The target was a MarR family transcriptional regulator from the Bacteroidota/Chlorobiota group: MGVKKNEKSGERCALQEILGIIGGKWSMSIIYALFSGKKRFSELERMVPNINTRMLVKELKNMEANGIVKREVFATVPPTVEYTLTTKGEKLEPIINELYKWGLEYVN

The starting design was a minibinder of 89 residues: SELKDVLKELDENINDSKKFREILEKYLEKNIEDEEELKYILEFLESKDGLGFAAYPIMDEDGDVTEEGFEEFLKNMKKFWELKKKLEQ

Here is the predicted structure of the unmutated complex.
């Protein structure tokens, strides 16, 4: 990564902040699963290979805290819990799709 | 204490959904006296939404099972039980 001497914390801090949001091992896979609409916790766990409950909770909490994912608990009988992308999260779709395309070409 | 032991077991078994659920259910069977309330909560925990409803509040952002998170889970269950009773009356 090239570093310019004029900026100590600006552009590198922004990239590290971005990685803090979507840079986890399963972060983009979870977001990708949510592009097709709302999901229950168990659906996400099945759709994201090799994730476990602890990691899924951690990822969802991080993404909710950063405004990417919305967790809703509906007062049905019994309660229903749904996860969706926010507008901010939806804006990641073209970005993640380009990363996916790159991965198909350059990553085995 | 009993609570400390339950929290440790939940933490050790968080990734085993069947065992995690069994630990929760055993605690609830011992600590909830209202048979209708207990039945409601047990049936919910067996449903596809039960694991996510429990695991999310029980763990903090670092992935650790906490007493505060467990108490939040219990409060949430009581709230929805009370809502269910209100709606059915």
């Amino acid at each position: 990564m090239g570093v310019k001497k004029n900026e100590k914390s600006g552009e590198r801090c922004a990239l590290q902040e971005i990685l803090g949001i979507i840079g986890g091992k399963w972060s983009m896979s979870i977001i990708y699963a949510l592009f097709s609409g709302k999901k229950r916790f168990s659906e996400l766990e099945r759709m994201v290979p090799n994730i476990n409950t602890r990691m899924l909770v951690k990822e969802l909490k991080n993404m909710e805290a950063n405004g990417i994912v919305k967790r809703e608990v509906f007062a049905t009988v019994p309660p229903t819990v749904e996860y969706t992308l926010t507008t901010k999260g939806e804006k990641l779709e073209p970005i993640i799709n380009e990363l996916y395309k790159w991965g198909l070409e350059y990553v085995n | 204490s009993e609570l400390k032991d339950v929290l440790k077991e939940l933490d050790e078994n968080i990734n085993d959904s069947k065992k995690f659920r069994e630990i929760l259910e055993k605690y609830l069977e011992k600590n909830i006296e209202d048979e209708e309330e207990l039945k409601y909560i047990l049936e919910f925990l067996e449903s596809k939404d039960g694991l996510g409803f429990a695991a999310y509040p029980i763990m903090d952002e670092d992935g650790d099972v906490t007493e505060e998170g467990f108490e939040e889970f219990l409060k949430n269950m009581k709230k929805f039980w009370e809502l269910k009773k209100k709606l059915e009356q």

The site on the target included a helical stretch from Thr53 to Glu64, a strand surface carrying Arg71, Val73 and Val81, and a nonpolar loop from Ala75 to Pro79, along with Arg40, Phe41 and Ser42. At the start, the binder's Asp11, Ile14 and Asn15 gathered around target Arg54, and its Tyr56 reached target Lys61 and Glu64. Binder Phe44, Phe53 and Phe80 covered the loop and strands, while binder Asp49 paired with target Arg40. Every structure and every effect on binding here was computed from a model of the interface, and none was measured.

The first step put tyrosine in place of binder Phe44, in helix 3, which likely left complex formation unaffected. Both rings lay against target Pro78 and Pro79, and the new hydroxyl added a hydrogen bond to the Pro79 backbone. Binder Phe53 meanwhile lost touch with target Val73. The new bond may only have repaid the cost of taking the hydroxyl out of water. The starting design remained the current lead.

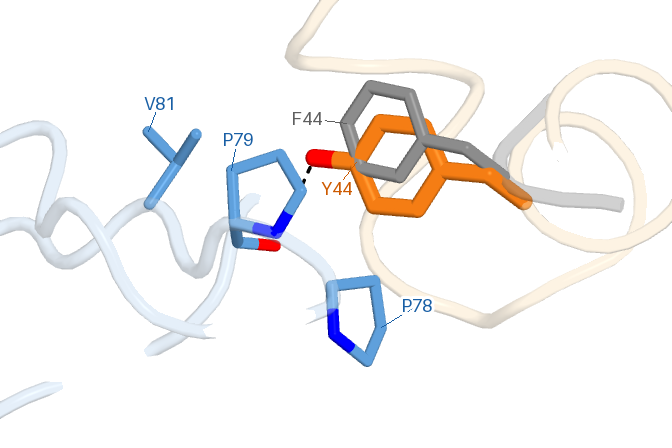
Tyrosine in place of binder Phe44 beside target Pro78, Pro79 and Val81, with the old side chain gray, the new one orange and target residues blue. Each close-up shows one of several predicted models, with close polar atoms joined by dashes; only those that persist from model to model count as bonds in the text.

Introduced together into this binder, tyrosine in place of Phe44 and isoleucine in place of Leu51 were a predicted improvement for binding. Tyr44 again bonded to the backbone of target Pro79. In helix 4, Leu51 had rested against target Phe41, whereas isoleucine only grazed target Thr53. Since the tyrosine alone had been neutral, the gain seemed to need the isoleucine, though its sparse contacts did not show why. Both mutations were carried forward.

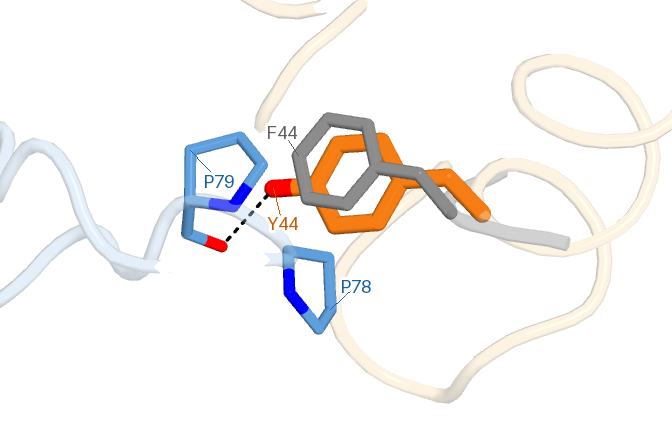
Tyrosine in place of binder Phe44, with target Pro78 and Pro79.

Phenylalanine in place of Tyr44 and glutamate in place of Tyr56, when placed in the current lead, shifted predicted binding very unfavorably. Binder position 44 lost its bond to target Pro79. In helix 4, Tyr56 had hydrogen bonded to target Glu64; glutamate formed salt bridges with target Lys61 and Arg71 but brought its negative charge close to Glu64. That repulsion may have outweighed the new pairings, although the two mutations were not separated here. Neither was kept.

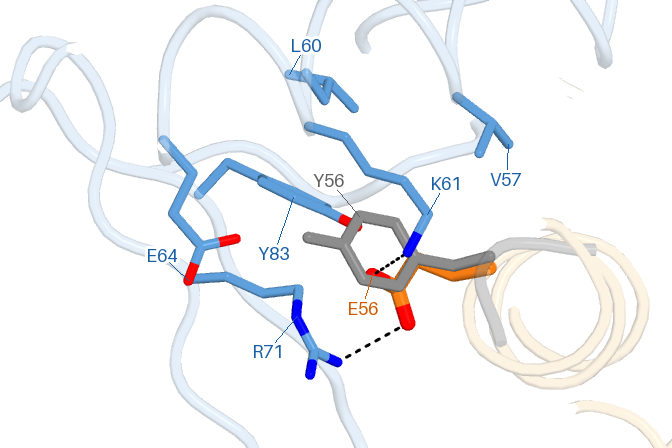
Glutamate in place of binder Tyr56, among target Val57, Leu60, Lys61, Glu64, Arg71 and Tyr83.

Leucine in place of Asn15, in a binder loop, likely disfavored complex formation. The asparagine had sat against target Asn52 and hydrogen bonded to the backbone of target Thr53 and Arg54. Leucine, with no polar side-chain atoms, made only a bond from its own backbone to Asn52. Binder Asp11 also lost its hold on target Arg54, and new contacts from binder Ser17 and Lys48 apparently did not compensate. Asn15 stayed.

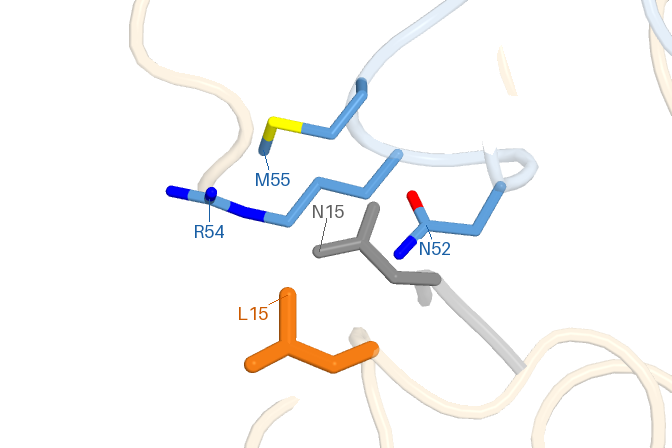
Leucine in place of binder Asn15 near target Asn52, Arg54 and Met55, with the old binder laid onto the new pose.

In the next step, threonine in place of binder Ser47 was a computed improvement for binding. Neither residue made lasting contact with the target from this loop position, so the contacts did not explain the gain. A branched side chain might have steadied the loop leading into helix 4, but that was conjecture. Thr47 became part of the current lead.

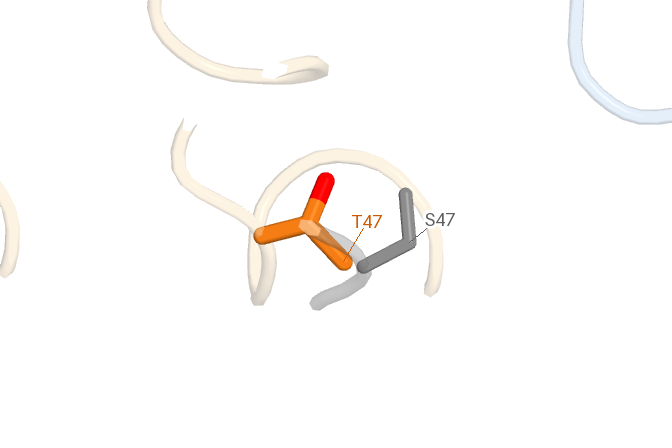
Threonine in place of binder Ser47, with no target residue near enough to be drawn.

Aspartate in place of Asn15 and tyrosine in place of Phe80, added to the current lead, unfavorably shifted modelled binding. Aspartate preserved the bonds to the target backbone and added one to target Asn52. In helix 5, tyrosine covered target Val73, Ala75 and Pro79 just as phenylalanine had. The visible losses lay elsewhere: binder Lys48 no longer paired with target Glu45, and binder Asp49 let go of the backbone of target Phe41. Neither mutation could be blamed alone, and both were dropped.

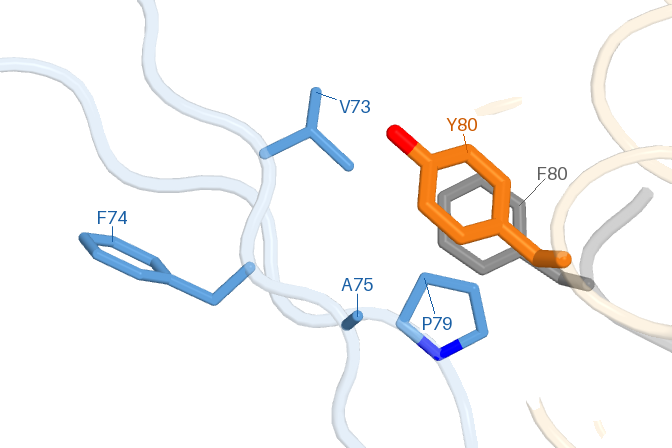
Tyrosine in place of binder Phe80, beside target Val73, Phe74, Ala75 and Pro79.

Glutamate in place of Lys48, in helix 4 of the binder, likely worked against complex formation. Lysine had lain along target Ser42 and formed a salt bridge with target Glu45. Glutamate instead hydrogen bonded to Ser42 and paired with target Arg46, while neighboring binder Asp49 lost its hydrogen bonds to target Phe41 and Ser42. The charge reversal plausibly cost more by disturbing Asp49 than it earned from its new partner. It was not retained.

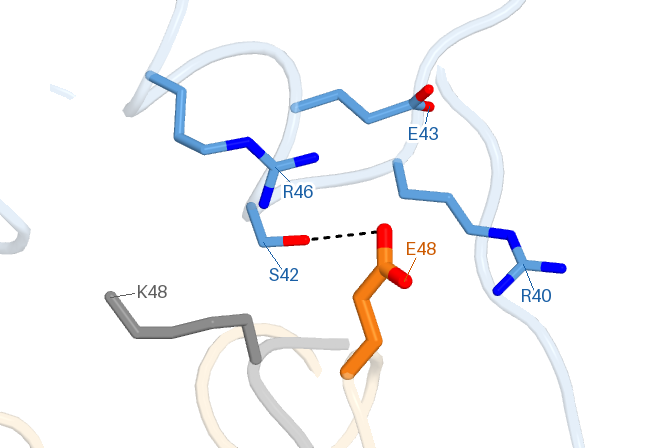
Glutamate in place of binder Lys48 near target Arg40, Ser42, Glu43 and Arg46, with the old binder laid onto the new pose.

At the same binder position, leucine in place of Lys48 was a neutral change for predicted binding. Leucine still touched target Ser42 but could not pair with target Glu45, and the bonds of binder Asp49 survived. This suggested that the lysine's salt bridge was dispensable, and that the trouble with glutamate lay in its negative charge or its effect on Asp49. The current lead kept Lys48.

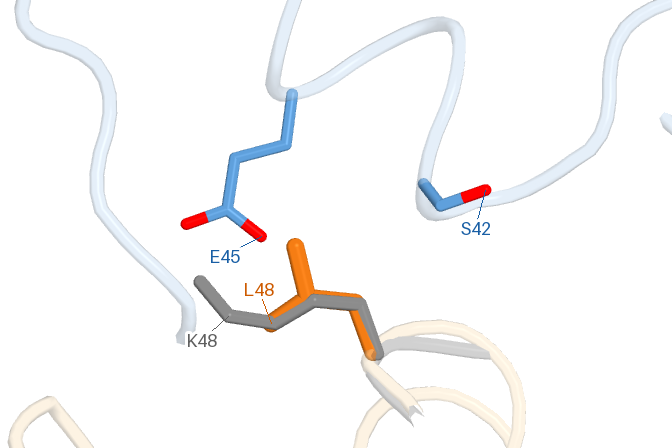
Leucine in place of binder Lys48, with target Ser42 and Glu45.

Tryptophan in place of Asn15 and methionine in place of Leu87, when placed in the current lead, shifted computed binding sharply for the worse. The bulky indole only brushed target Asn52 and Arg54, and the bonds to the target backbone disappeared. Methionine, in helix 5, made fuller contact with target Val77 than leucine had. The earlier result with leucine at position 15 made tryptophan the likelier cause, though this step did not isolate it. Both mutations were discarded.

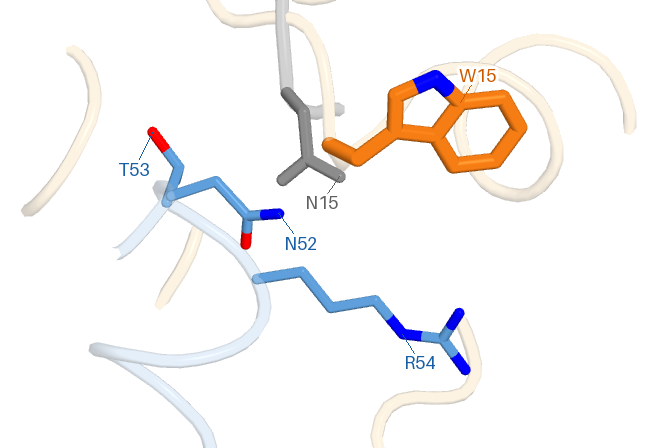
Tryptophan in place of binder Asn15, beside target Asn52, Thr53 and Arg54.

Phenylalanine in place of binder Tyr40, together with lysine in place of binder Gly63, likely made no difference to complex formation. The ring in helix 3 extended its contact from target Pro78 to Val77 as well. In the loop, the glycine backbone had hydrogen bonded to target Arg54, whereas lysine found no consistent partner. A gain and a loss may have cancelled, or both may have mattered little. Neither mutation was adopted.

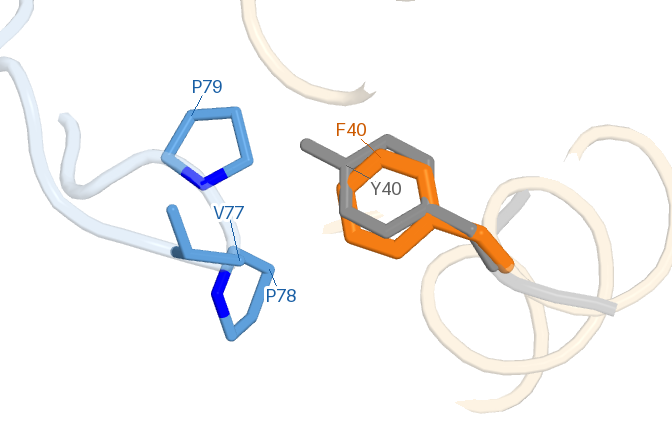
Phenylalanine in place of binder Tyr40, with target Val77, Pro78 and Pro79.

Introduced into this binder, serine in place of Ile51 and glutamine in place of Glu61 were a large predicted setback for binding. Ile51 had no persistent target contact by then, and serine only skimmed target Arg40 and Pro79 through Val81. The loop glutamine leaned more fully on target Lys61 than glutamate had. The whole pose moved, and binder Tyr44 and Lys48 lost their bonds to target Pro79 and Glu45, respectively. Isoleucine may have helped seat helix 4, but the paired mutations left the cause open. The current lead was unchanged.

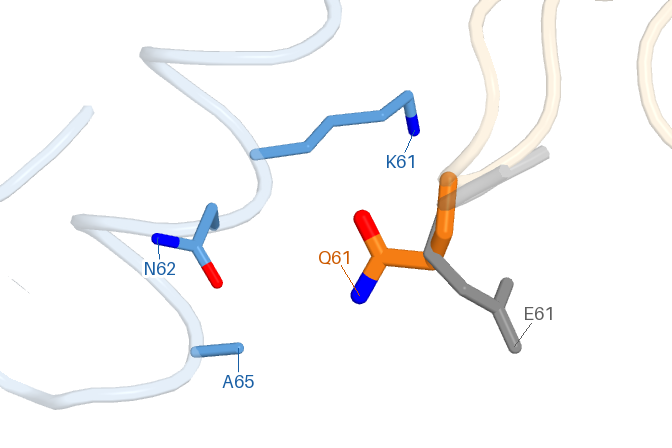
Glutamine in place of binder Glu61, near target Lys61, Asn62 and Ala65.

Glutamate in place of Pro57, in helix 4 of the current lead, favorably shifted predicted binding to the target. Proline had offered no regular contact, while glutamate formed a salt bridge with target Arg71. Binder Tyr56 also gained contact with target Val57, although the bond from binder Tyr44 to target Pro79 and the salt bridge of binder Lys48 were among the losses. The benefit probably came from the new charge pair, from relieving a helix of proline, or from both. Glu57 was carried forward.

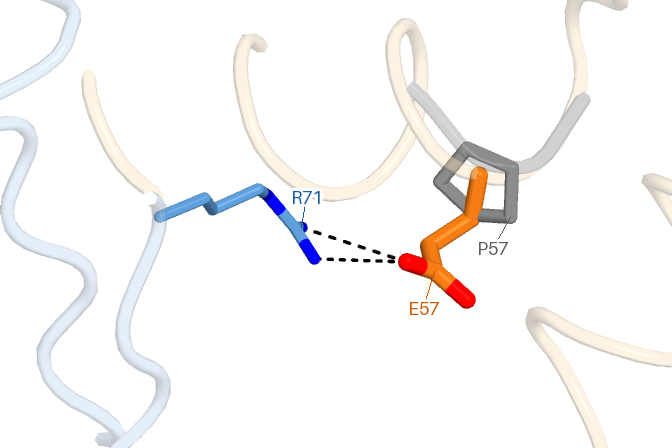
Glutamate in place of binder Pro57, with target Arg71.

Isoleucine in place of binder Phe53, also in helix 4, likely disfavored complex formation. Both side chains rested on target Val81, so the contacts alone gave no reason for the decline. A broad aromatic ring may have filled the space over the strand better, and isoleucine branches close to the backbone, which can restrict its fit in a helix. Phe53 stayed.

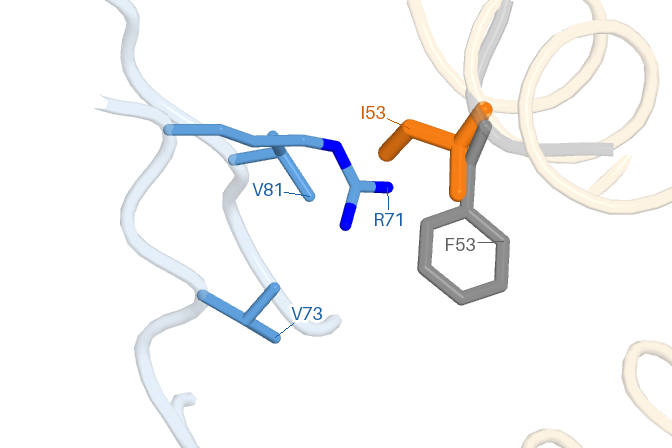
Isoleucine in place of binder Phe53, beside target Arg71, Val73 and Val81.

Alanine in place of Glu61, in a loop of this binder, was a neutral change for modelled binding. Old and new residues alike made only glancing contact with target Lys58 and Lys61. Despite those nearby positive charges, the glutamate seemed to contribute little, as is common for charges left mostly in water. The mutation was not taken up.

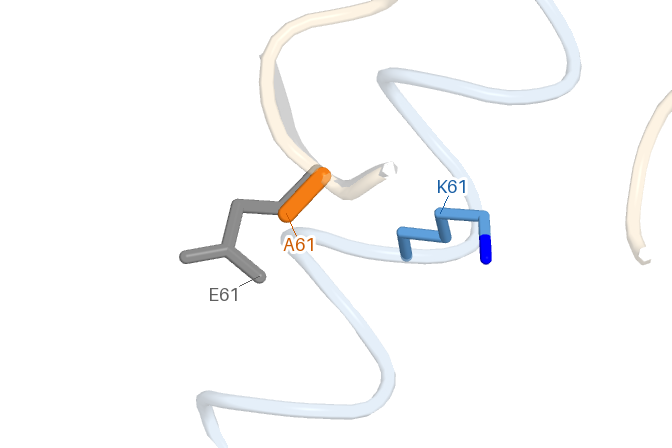
Alanine in place of binder Glu61, with target Lys61.

Glycine in place of Met59, in the same loop of the current lead, left predicted binding about where it was. Side-chain contact with target Arg54 and Val57 vanished, but the backbone hydrogen bond to target Lys61 persisted. Elsewhere, binder Asp49 lost its bond to target Phe41 and binder Tyr56 drew away from Val57. Binder Asp64 gained a salt bridge with Arg54, which may have offset these losses. Met59 was retained.

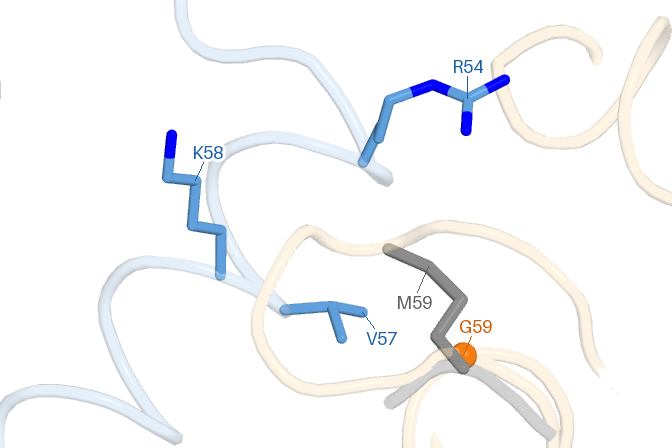
Glycine in place of binder Met59, near target Arg54, Val57 and Lys58.

Threonine in place of binder Tyr56 likely left complex formation unaffected. The smaller residue still touched target Val57 and kept the backbone bond to target Lys61, while giving up the hydrogen bond to target Glu64 and the ring's contacts with Lys61 and Arg71. The aromatic ring thus appeared unnecessary, which fitted the idea that glutamate here had been a problem of charge. The current lead kept Tyr56.

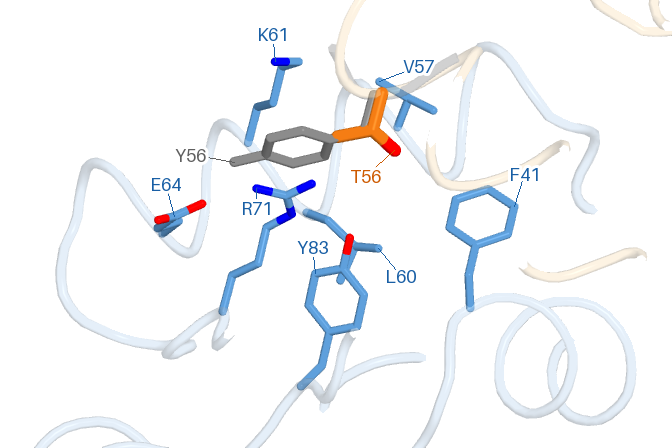
Threonine in place of binder Tyr56, among target Phe41, Val57, Leu60, Lys61, Glu64, Arg71 and Tyr83.

Introduced into this binder, tyrosine in place of Ile14 was a predicted setback for binding. Either loop residue lay against target Arg54, but the neighbors rearranged. Binder Asp11 lost its backbone bond to Arg54, and binder Asn15 lost its bond to the backbone of target Thr53 while trading close packing with target Asn52 for a hydrogen bond. The larger ring seemed to unsettle this polar network, and it was not kept.

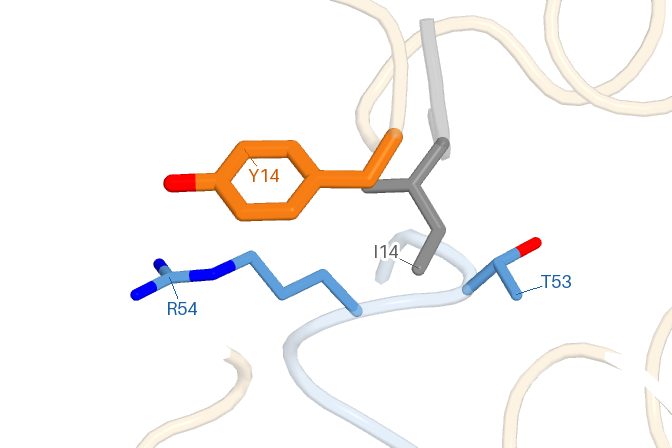
Tyrosine in place of binder Ile14, with target Thr53 and Arg54.

The best design overall carried tyrosine in place of Phe44, threonine in place of Ser47, isoleucine in place of Leu51 and glutamate in place of Pro57. It was predicted to bind far better than the starting design, and its interface was modelled with confidence.

Its sequence was: SELKDVLKELDENINDSKKFREILEKYLEKNIEDEEELKYILEYLETKDGIGFAAYEIMDEDGDVTEEGFEEFLKNMKKFWELKKKLEQ

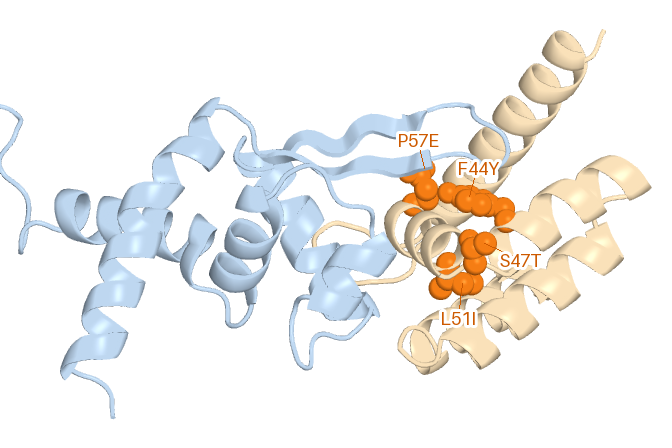
The whole final complex, with the target pale blue, the binder pale orange and the side chains that differ from the start as orange spheres.

Against this target, the predictions favored polar anchors around a nonpolar patch. Binder Asp11, Ile14 and Asn15 held the region of target Arg54, with an acid for the arginine, a compact hydrophobic residue beside it and a small amide for the exposed target backbone. Binder Asp49 engaged target Arg40 through Ser42, and an acid at binder position 57 suited target Arg71. Aromatic rings at binder positions 44, 53 and 80 covered the target's prolines and valines, with phenylalanine preferred to isoleucine at 53. Threonine at 47 and isoleucine at 51, the latter alongside Tyr44, were favored despite little direct contact.

The predictions argued against a hydrophobic replacement for binder Asn15, tyrosine at 14 and an acid at 48. Glutamate at 56 and serine at 51 were also suspect, though each appeared only with another mutation. There was more freedom elsewhere, since leucine at 48, threonine at 56, glycine at 59 and alanine at 61 each left expected binding about the same.